The binder covers an exposed strand of its target, an RES family NAD+ phosphorylase from Acetobacteraceae, along with the loops beside it. Every structure and binding effect described here is a computed prediction, presumably reasonable but never measured.

Target sequence: MDQVTGWQICREGQVELSGAKAQDGQRWNSPGRALVYLSEHPALAVLEARVHLDMPYAEVTHNHVLVRVALPADVEVVAAMPEDPRAIGDGWIAGGRSAVLSVPSMVLQQGRNLLLNPAHPRAQEVRIVAITPFRFDARLWGGCP

Starting sequence of the 83-residue minibinder: QKNLADYEIVSVELVESDEEQSEYLVSVENEDGEEAEVYVTATPYESDNGIEYSFEIYEVNGIADTPLVIKIYKKVKAAAEAQ

Computed backbone of the complex, before any changes:
Amino acid sequence: MDQVTGWQICREGQVELSGAKAQDGQRWNSPGRALVYLSEHPALAVLEARVHLDMPYAEVTHNHVLVRVALPADVEVVAAMPEDPRAIGDGWIAGGRSAVLSVPSMVLQQGRNLLLNPAHPRAQEVRIVAITPFRFDARLWGGCP
Amino acid sequence: QKNLADYEIVSVELVESDEEQSEYLVSVENEDGEEAEVYVTATPYESDNGIEYSFEIYEVNGIADTPLVIKIYKKVKAAAEAQ
Repeated sequence: MDQVTGWQICREGQVELSGAKAQDGQRWNSPGRALVYLSEHPALAVLEARVHLDMPYAEVTHNHVLVRVALPADVEVVAAMPEDPRAIGDGWIAGGRSAVLSVPSMVLQQGRNLLLNPAHPRAQEVRIVAITPFRFDARLWGGCP
Repeated sequence: QKNLADYEIVSVELVESDEEQSEYLVSVENEDGEEAEVYVTATPYESDNGIEYSFEIYEVNGIADTPLVIKIYKKVKAAAEAQ
């Protein structure tokens, strides 16, 4: 089979695979570089989304979706967390080496995030396969209402 | 092939339905009159808020098509919930 699956939780109005959400710079890309962050498993995608919510559960707007993305099986693997993930990500983007970079997740290092380079020629093979309404379980906030 | 991001939805039609899923045909058209058809499968499941649907969306490809995919999702979701 010539594809792999990536997952993302986001608000339904913020679904995009152009990499615009990461253009201010994140762990694997400097500001000004587009990069799409996905997870190898939907549960990891939930954890990644949860750790970035800095608000009480009662203030969460419940309009999230779980997005399933088909990615080309053109994957380079970073086996372990490097000392400078941003430099590694920037070099991989600039080199156009693969469509996808598999990297350790800082949330759970036994899990992989799948980074999509939207400028790579094979990014044209990317598809949104499924969209499912998603609501965070309140217990992720320690029972806060 | 073509970037579908500038297409607009013309119609949403339920074309098949059974106890396991419903299939919708979404017709889209750009300003030049070029047409495309997008199939969506809505699969019901039980959730804490009652019956909800997971949507599989076919034949909309590429990063540029994502805004259209979201419009399709919202339209089909509304149609499925009205059913």

The binder's fourth strand pairs with the target's strand around Val129 and Ile131, and its helix lies alongside. Mutations are always in the binder. Each variant is compared with the reference, the best design so far, which at first is the starting sequence.

## Positions 45 and 77

Binder Tyr45 rests on target Thr132, and binder Lys77 on target Pro133. True or false: with p.Tyr45Phe and p.Lys77Leu, the binder no longer binds as well as the reference?

True, it is predicted to bind less well. Phe45 reaches both Thr132 and Pro133, but Leu77 finds no lasting partner. Losing the lysine's contact may be the cost, though the mutations are not separated.

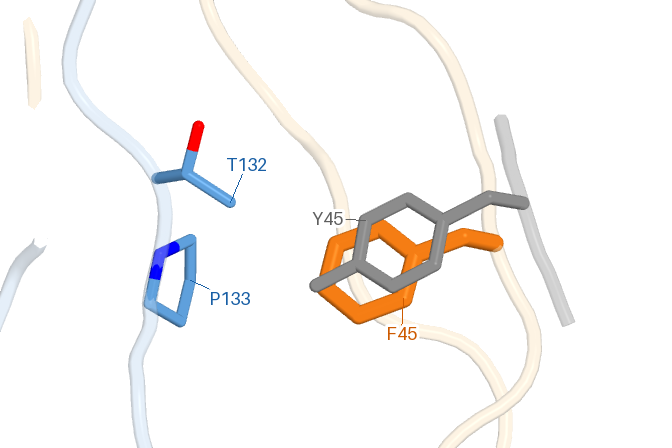
Close-up of p.Tyr45Phe, with the old side chain gray, the new one orange, and target Thr132 and Pro133 blue. Dashes in these pictures mark polar contacts in a single prediction; the text goes by what most predictions agree on, which may be fewer bonds.

## Positions 69 and 77

In the binder's helix, Val69 lies against target Ile128. What does p.Val69Ala, together with p.Lys77Leu, do to the interaction?

It loosens the modelled interaction. Ala69 only grazes target Ile128 and Ile131, and Leu77 again loses Pro133. Alanine probably leaves a hydrophobic gap, but either mutation could be responsible.

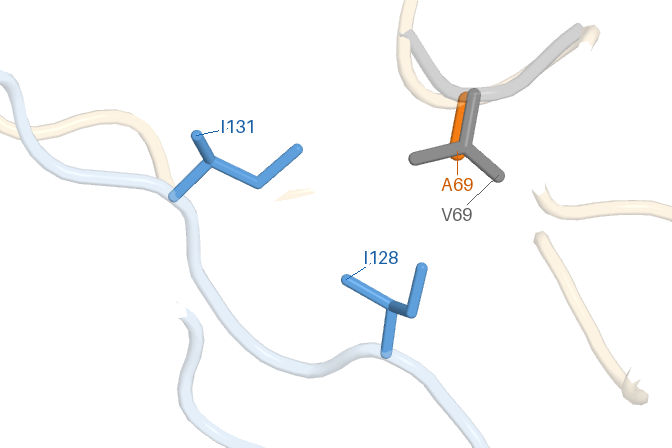
Close-up of p.Val69Ala with target Ile128 and Ile131.

## Positions 56 and 70

Binder Glu56 forms a salt bridge with target Arg68, while binder Ile70 sits against target Val15. How do p.Glu56Ser and p.Ile70Ser alter recognition?

Predicted recognition worsens. The serines hydrogen-bond to the target backbone at Val129 and Val15, respectively, and binder Gly62 loses its backbone bond to target Val126. The new polar contacts apparently cannot replace a charge pair and hydrophobic packing.

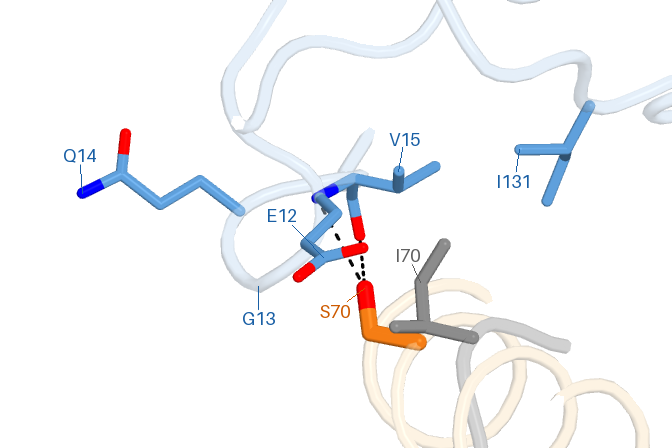
Close-up of p.Ile70Ser with target Glu12, Val15 and Ile131.

## Position 66

Binder Thr66, in the helix, touches target Val15 and Ile128. Does p.Thr66Glu improve binding, or is it a liability?

It is a severe predicted liability, leaving no reliable bound arrangement. A charged carboxylate probably pays heavily for giving up water between these nonpolar side chains.

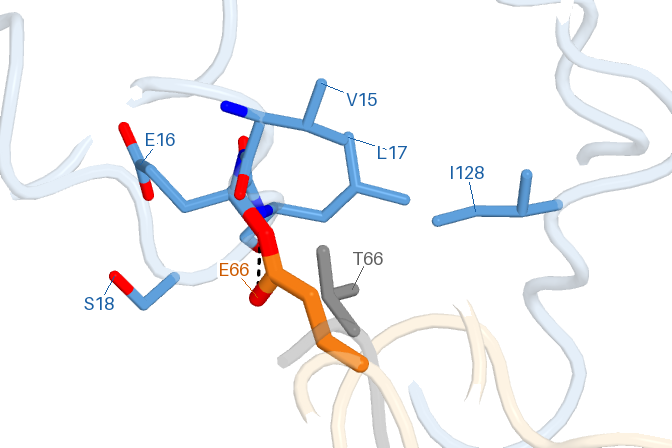
Close-up of p.Thr66Glu with target Val15, Leu17 and Ile128.

## Position 55

Binder Phe55, in the pairing strand, makes a backbone hydrogen bond with target Ile131. Is binding impaired by p.Phe55Trp?

Yes, predicted binding is impaired. The backbone bond survives, while binder Lys77 leaves target Pro133 and, with binder Tyr73, engages target Glu12. The larger ring may nudge the helix.

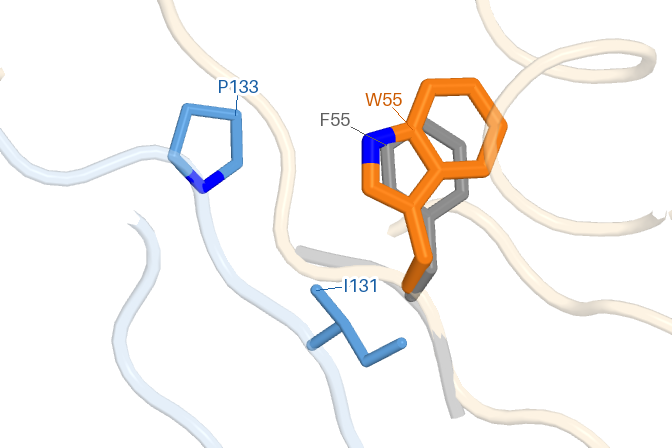
Close-up of p.Phe55Trp with target Ile131 and Pro133.

## Positions 28 and 70

Binder Val28, in the second strand, has no stable target contact, whereas Ile70 meets target Val15. True or false: with p.Val28Leu and p.Ile70Leu, the binder falls short of the reference?

True, its expected binding is weaker. Leu28 stays clear of the target and Leu70 keeps Val15. Binder Tyr73 gains a hydrogen bond to target Glu12, and Lys77 slips off Pro133, but these shifts offer no clear explanation.

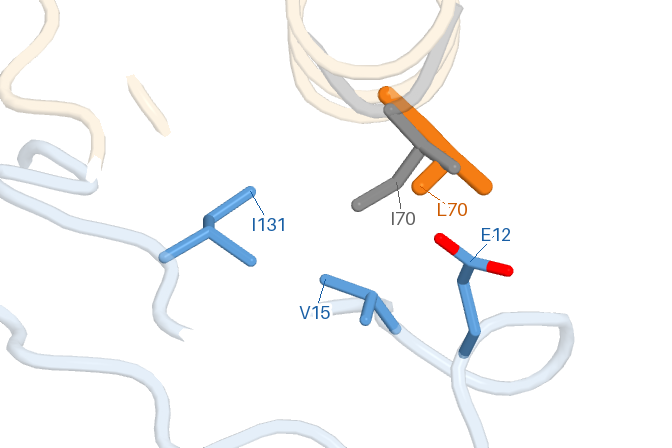
Close-up of p.Ile70Leu with target Glu12, Val15 and Ile131.

## Positions 15 and 23

The binder's own Val15 and Glu23, in its first two strands, have no lasting hold on the target. What do p.Val15Ile and p.Glu23Lys do to the interaction?

Nothing notable; the predicted interaction holds. Neither new residue engages the target, which probably explains why even a charge reversal is tolerated. The reference is still the starting design.

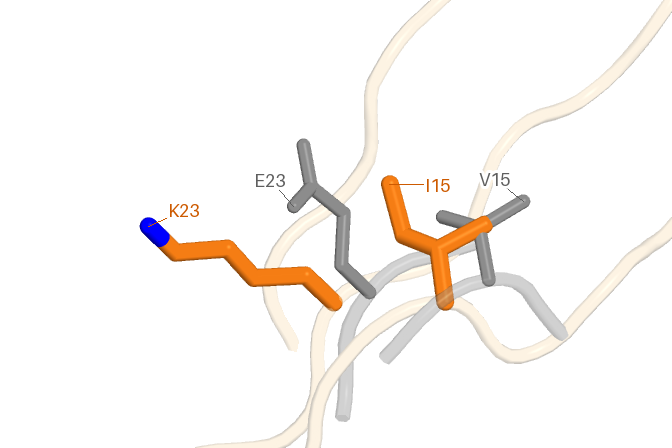
Close-up of p.Val15Ile and p.Glu23Lys, with no target residue near enough to draw.

## Positions 27 and 45

Binder Ser27 lies off the interface in the second strand, and Tyr45, in the third, touches target Thr132. How do p.Ser27Thr and p.Tyr45Phe alter recognition?

Computed recognition improves, and this variant becomes the reference. Phe45 keeps Thr132, Thr27 makes no lasting contact, and binder Tyr73 hydrogen-bonds to target Glu12. Threonine may stabilize the strand, or phenylalanine may suit the packing; neither is tested alone. The result also casts suspicion on Leu77 in the first variant.

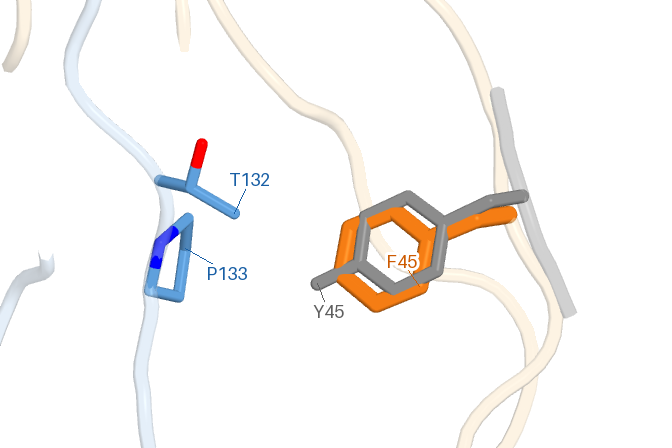
Close-up of p.Tyr45Phe with target Thr132 and Pro133.

## Positions 49 and 54

Binder Asn49, in a loop, leans on target Arg135, and binder Ser54 both touches and hydrogen-bonds to target Thr132. Do p.Asn49Glu and p.Ser54Gln help binding, or are they a liability?

Neither; the pair is predicted to be roughly neutral and is not kept. Glu49 meets Arg135 without a salt bridge, and Gln54 touches Thr132 without the hydrogen bond. A new bond from binder Ser47 to Arg135 may compensate.

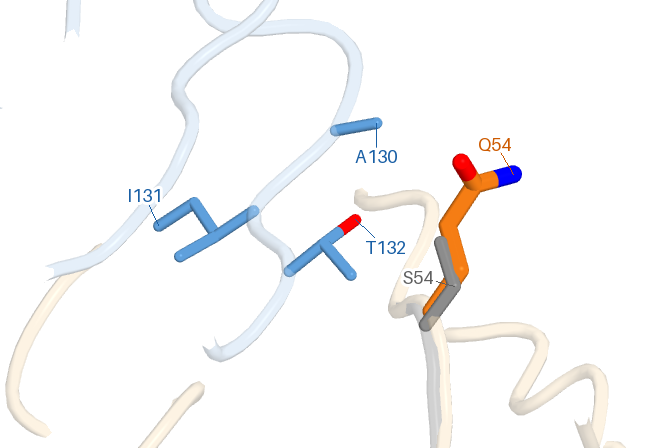
Close-up of p.Ser54Gln with target Ala130, Ile131 and Thr132.

## Positions 55 and 70

Binder Phe55 pairs with the backbone of target Ile131, and Ile70 contacts target Val15. Is binding impaired by p.Phe55Val and p.Ile70Met?

Not at all; predicted binding is enhanced, and both mutations enter the reference. Val55 preserves the pairing, Met70 spans Val15 and Ile131, and binder Phe45 gains target Pro133, although Tyr73 loses its hydrogen bond to Glu12. Flexible methionine may fit better beside a smaller strand residue, but the credit cannot be divided.

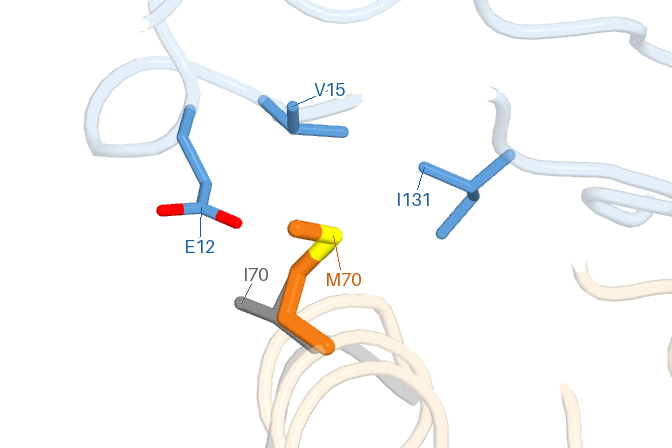
Close-up of p.Ile70Met with target Glu12, Val15 and Ile131.

## Positions 59 and 74

Binder Glu59 sits in a loop without a regular target partner, while Lys74 lies against target Glu12. True or false: with p.Glu59Val and p.Lys74Arg, the binder no longer matches the reference?

False; it is expected to bind about as well, and the reference stands. Val59 stays unengaged, and Arg74 forms a salt bridge with Glu12. Competition from water may limit that bridge's worth.

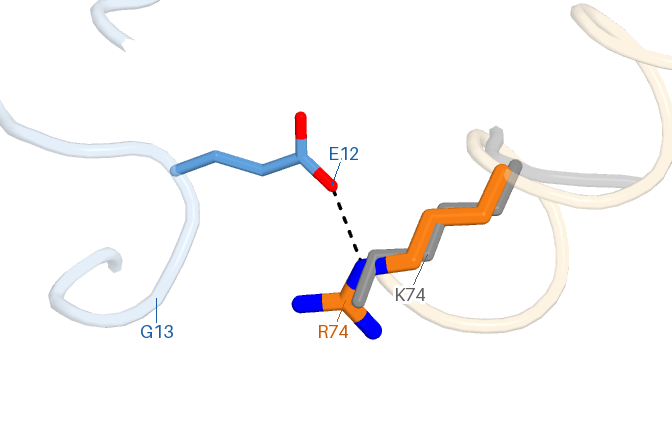
Close-up of p.Lys74Arg with target Glu12 and Gly13.

## Position 66 again

Binder Thr66 still lies against target Val15 and Ile128. What does p.Thr66Val do to the interaction?

It tightens the modelled interaction, giving a new reference. Val66 keeps both contacts and adds target Leu17. Swapping a hydroxyl for a methyl preserves the shape and probably suits this nonpolar site, consistent with the glutamate result.

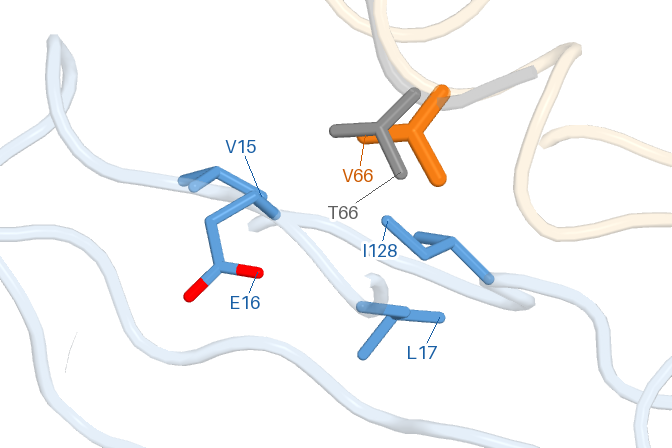
Close-up of p.Thr66Val with target Val15, Leu17 and Ile128.

## Position 53

Binder Tyr53, in the fourth strand, just brushes target Ile131 and Pro133. How does p.Tyr53Trp alter recognition?

Predicted recognition is essentially unchanged, so Tyr53 stays. Tryptophan makes the same faint contacts, suggesting that its extra bulk does not reach the target.

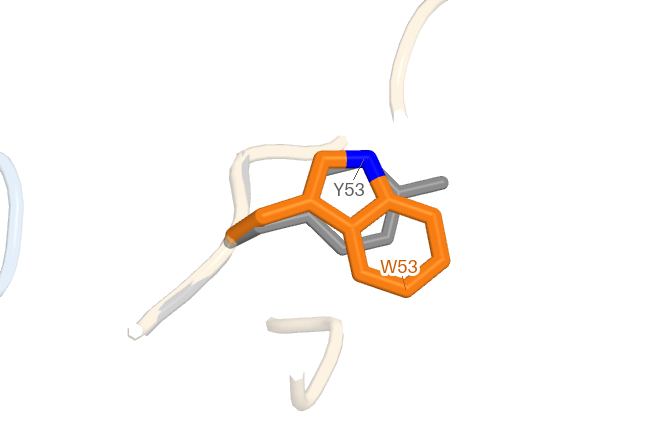
Close-up of p.Tyr53Trp, with no target residue near enough to draw.

## Another substitution at 66

Binder Val66 nestles among target Val15, Leu17 and Ile128. Does p.Val66Ile improve binding, or is it a liability?

It is a predicted liability, and valine stays. Ile66 keeps all three partners, but binder Gly62 loses its backbone bond to target Val126, and binder Ile63 leaves target Pro118. The extra carbon seems to lever this end of the helix away.

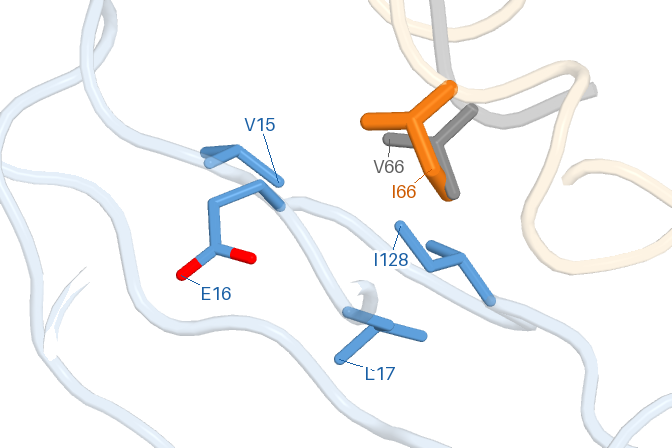
Close-up of p.Val66Ile with target Val15, Leu17 and Ile128.

## Positions 63 and 77

Binder Ile63 fits against target Leu17, Ser18 and Pro118, while Lys77 now only skims target Glu12 and Pro133. Is binding impaired by p.Ile63Tyr and p.Lys77Pro?

Yes, drastically so in the prediction, which yields no trustworthy complex. Tyrosine may overfill its site, and proline may disrupt the helix; either could suffice.

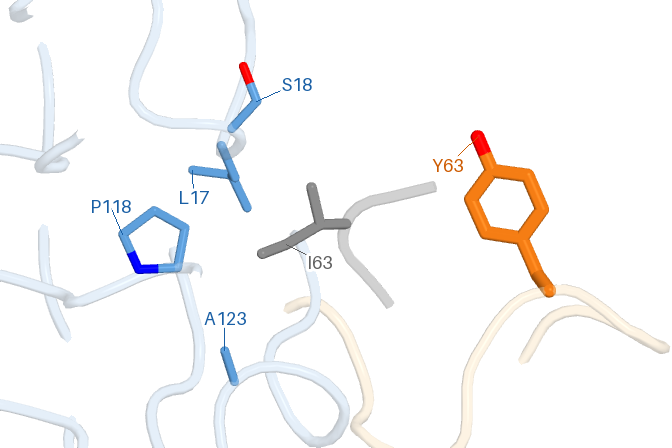
Close-up of p.Ile63Tyr, laid onto the reference's pose, with target Leu17, Ser18, Pro118 and Ala123.

## Positions 56 and 73

Binder Glu56 pairs with target Arg68, and Tyr73 spreads across target Glu12, Val65, Ile131 and Pro133. True or false: with p.Glu56Ser and p.Tyr73Leu, the binder falls short of the reference?

True, and by a wide predicted margin, with no dependable placement on the target. An earlier Ser56 variant still docked, so losing the broad aromatic ring may be the greater harm, though the variants differ elsewhere too.

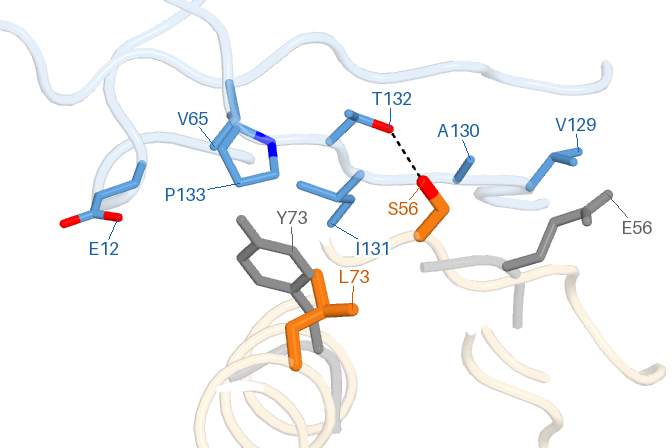
Close-up of p.Tyr73Leu and p.Glu56Ser with target Glu12, Val65, Val129, Ile131 and Pro133.

## What the target wants

The best design carries p.Ser27Thr, p.Tyr45Phe, p.Phe55Val, p.Thr66Val and p.Ile70Met. It is predicted to bind far better than the start, with a confidently modelled interface.

Final sequence: QKNLADYEIVSVELVESDEEQSEYLVTVENEDGEEAEVYVTATPFESDNGIEYSVEIYEVNGIADVPLVMKIYKKVKAAAEAQ

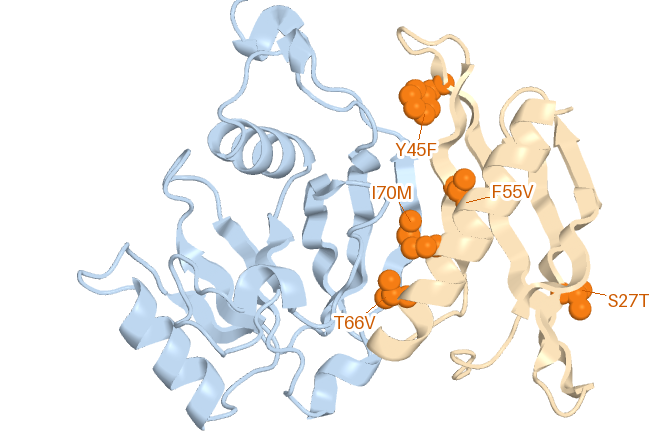
The final complex, with the target pale blue, the binder pale orange, and side chains that differ from the start as orange spheres.

The predictions favor backbone pairing from binder Val55, Ile57 and Gly62 to target Ile131, Val129 and Val126, backed by a closely fitted hydrophobic helix face. The clearest preference is at binder position 66, where small, nonpolar valine suits target Val15, Leu17 and Ile128. Around it, the favored design has aliphatic Ile63 and Val69, flexible Met70, and aromatic Tyr73 and Phe45, with acidic Glu56 facing target Arg68. Support for these choices comes from paired mutations.

The predictions argue against charge or extra bulk at binder position 66 and tryptophan at 55. Less certainly, they discourage shrinking 56, 69, 70 or 73, a large ring at 63, and leucine or proline at 77. They also give little reason to chase extra polar contacts when these come at the expense of packing.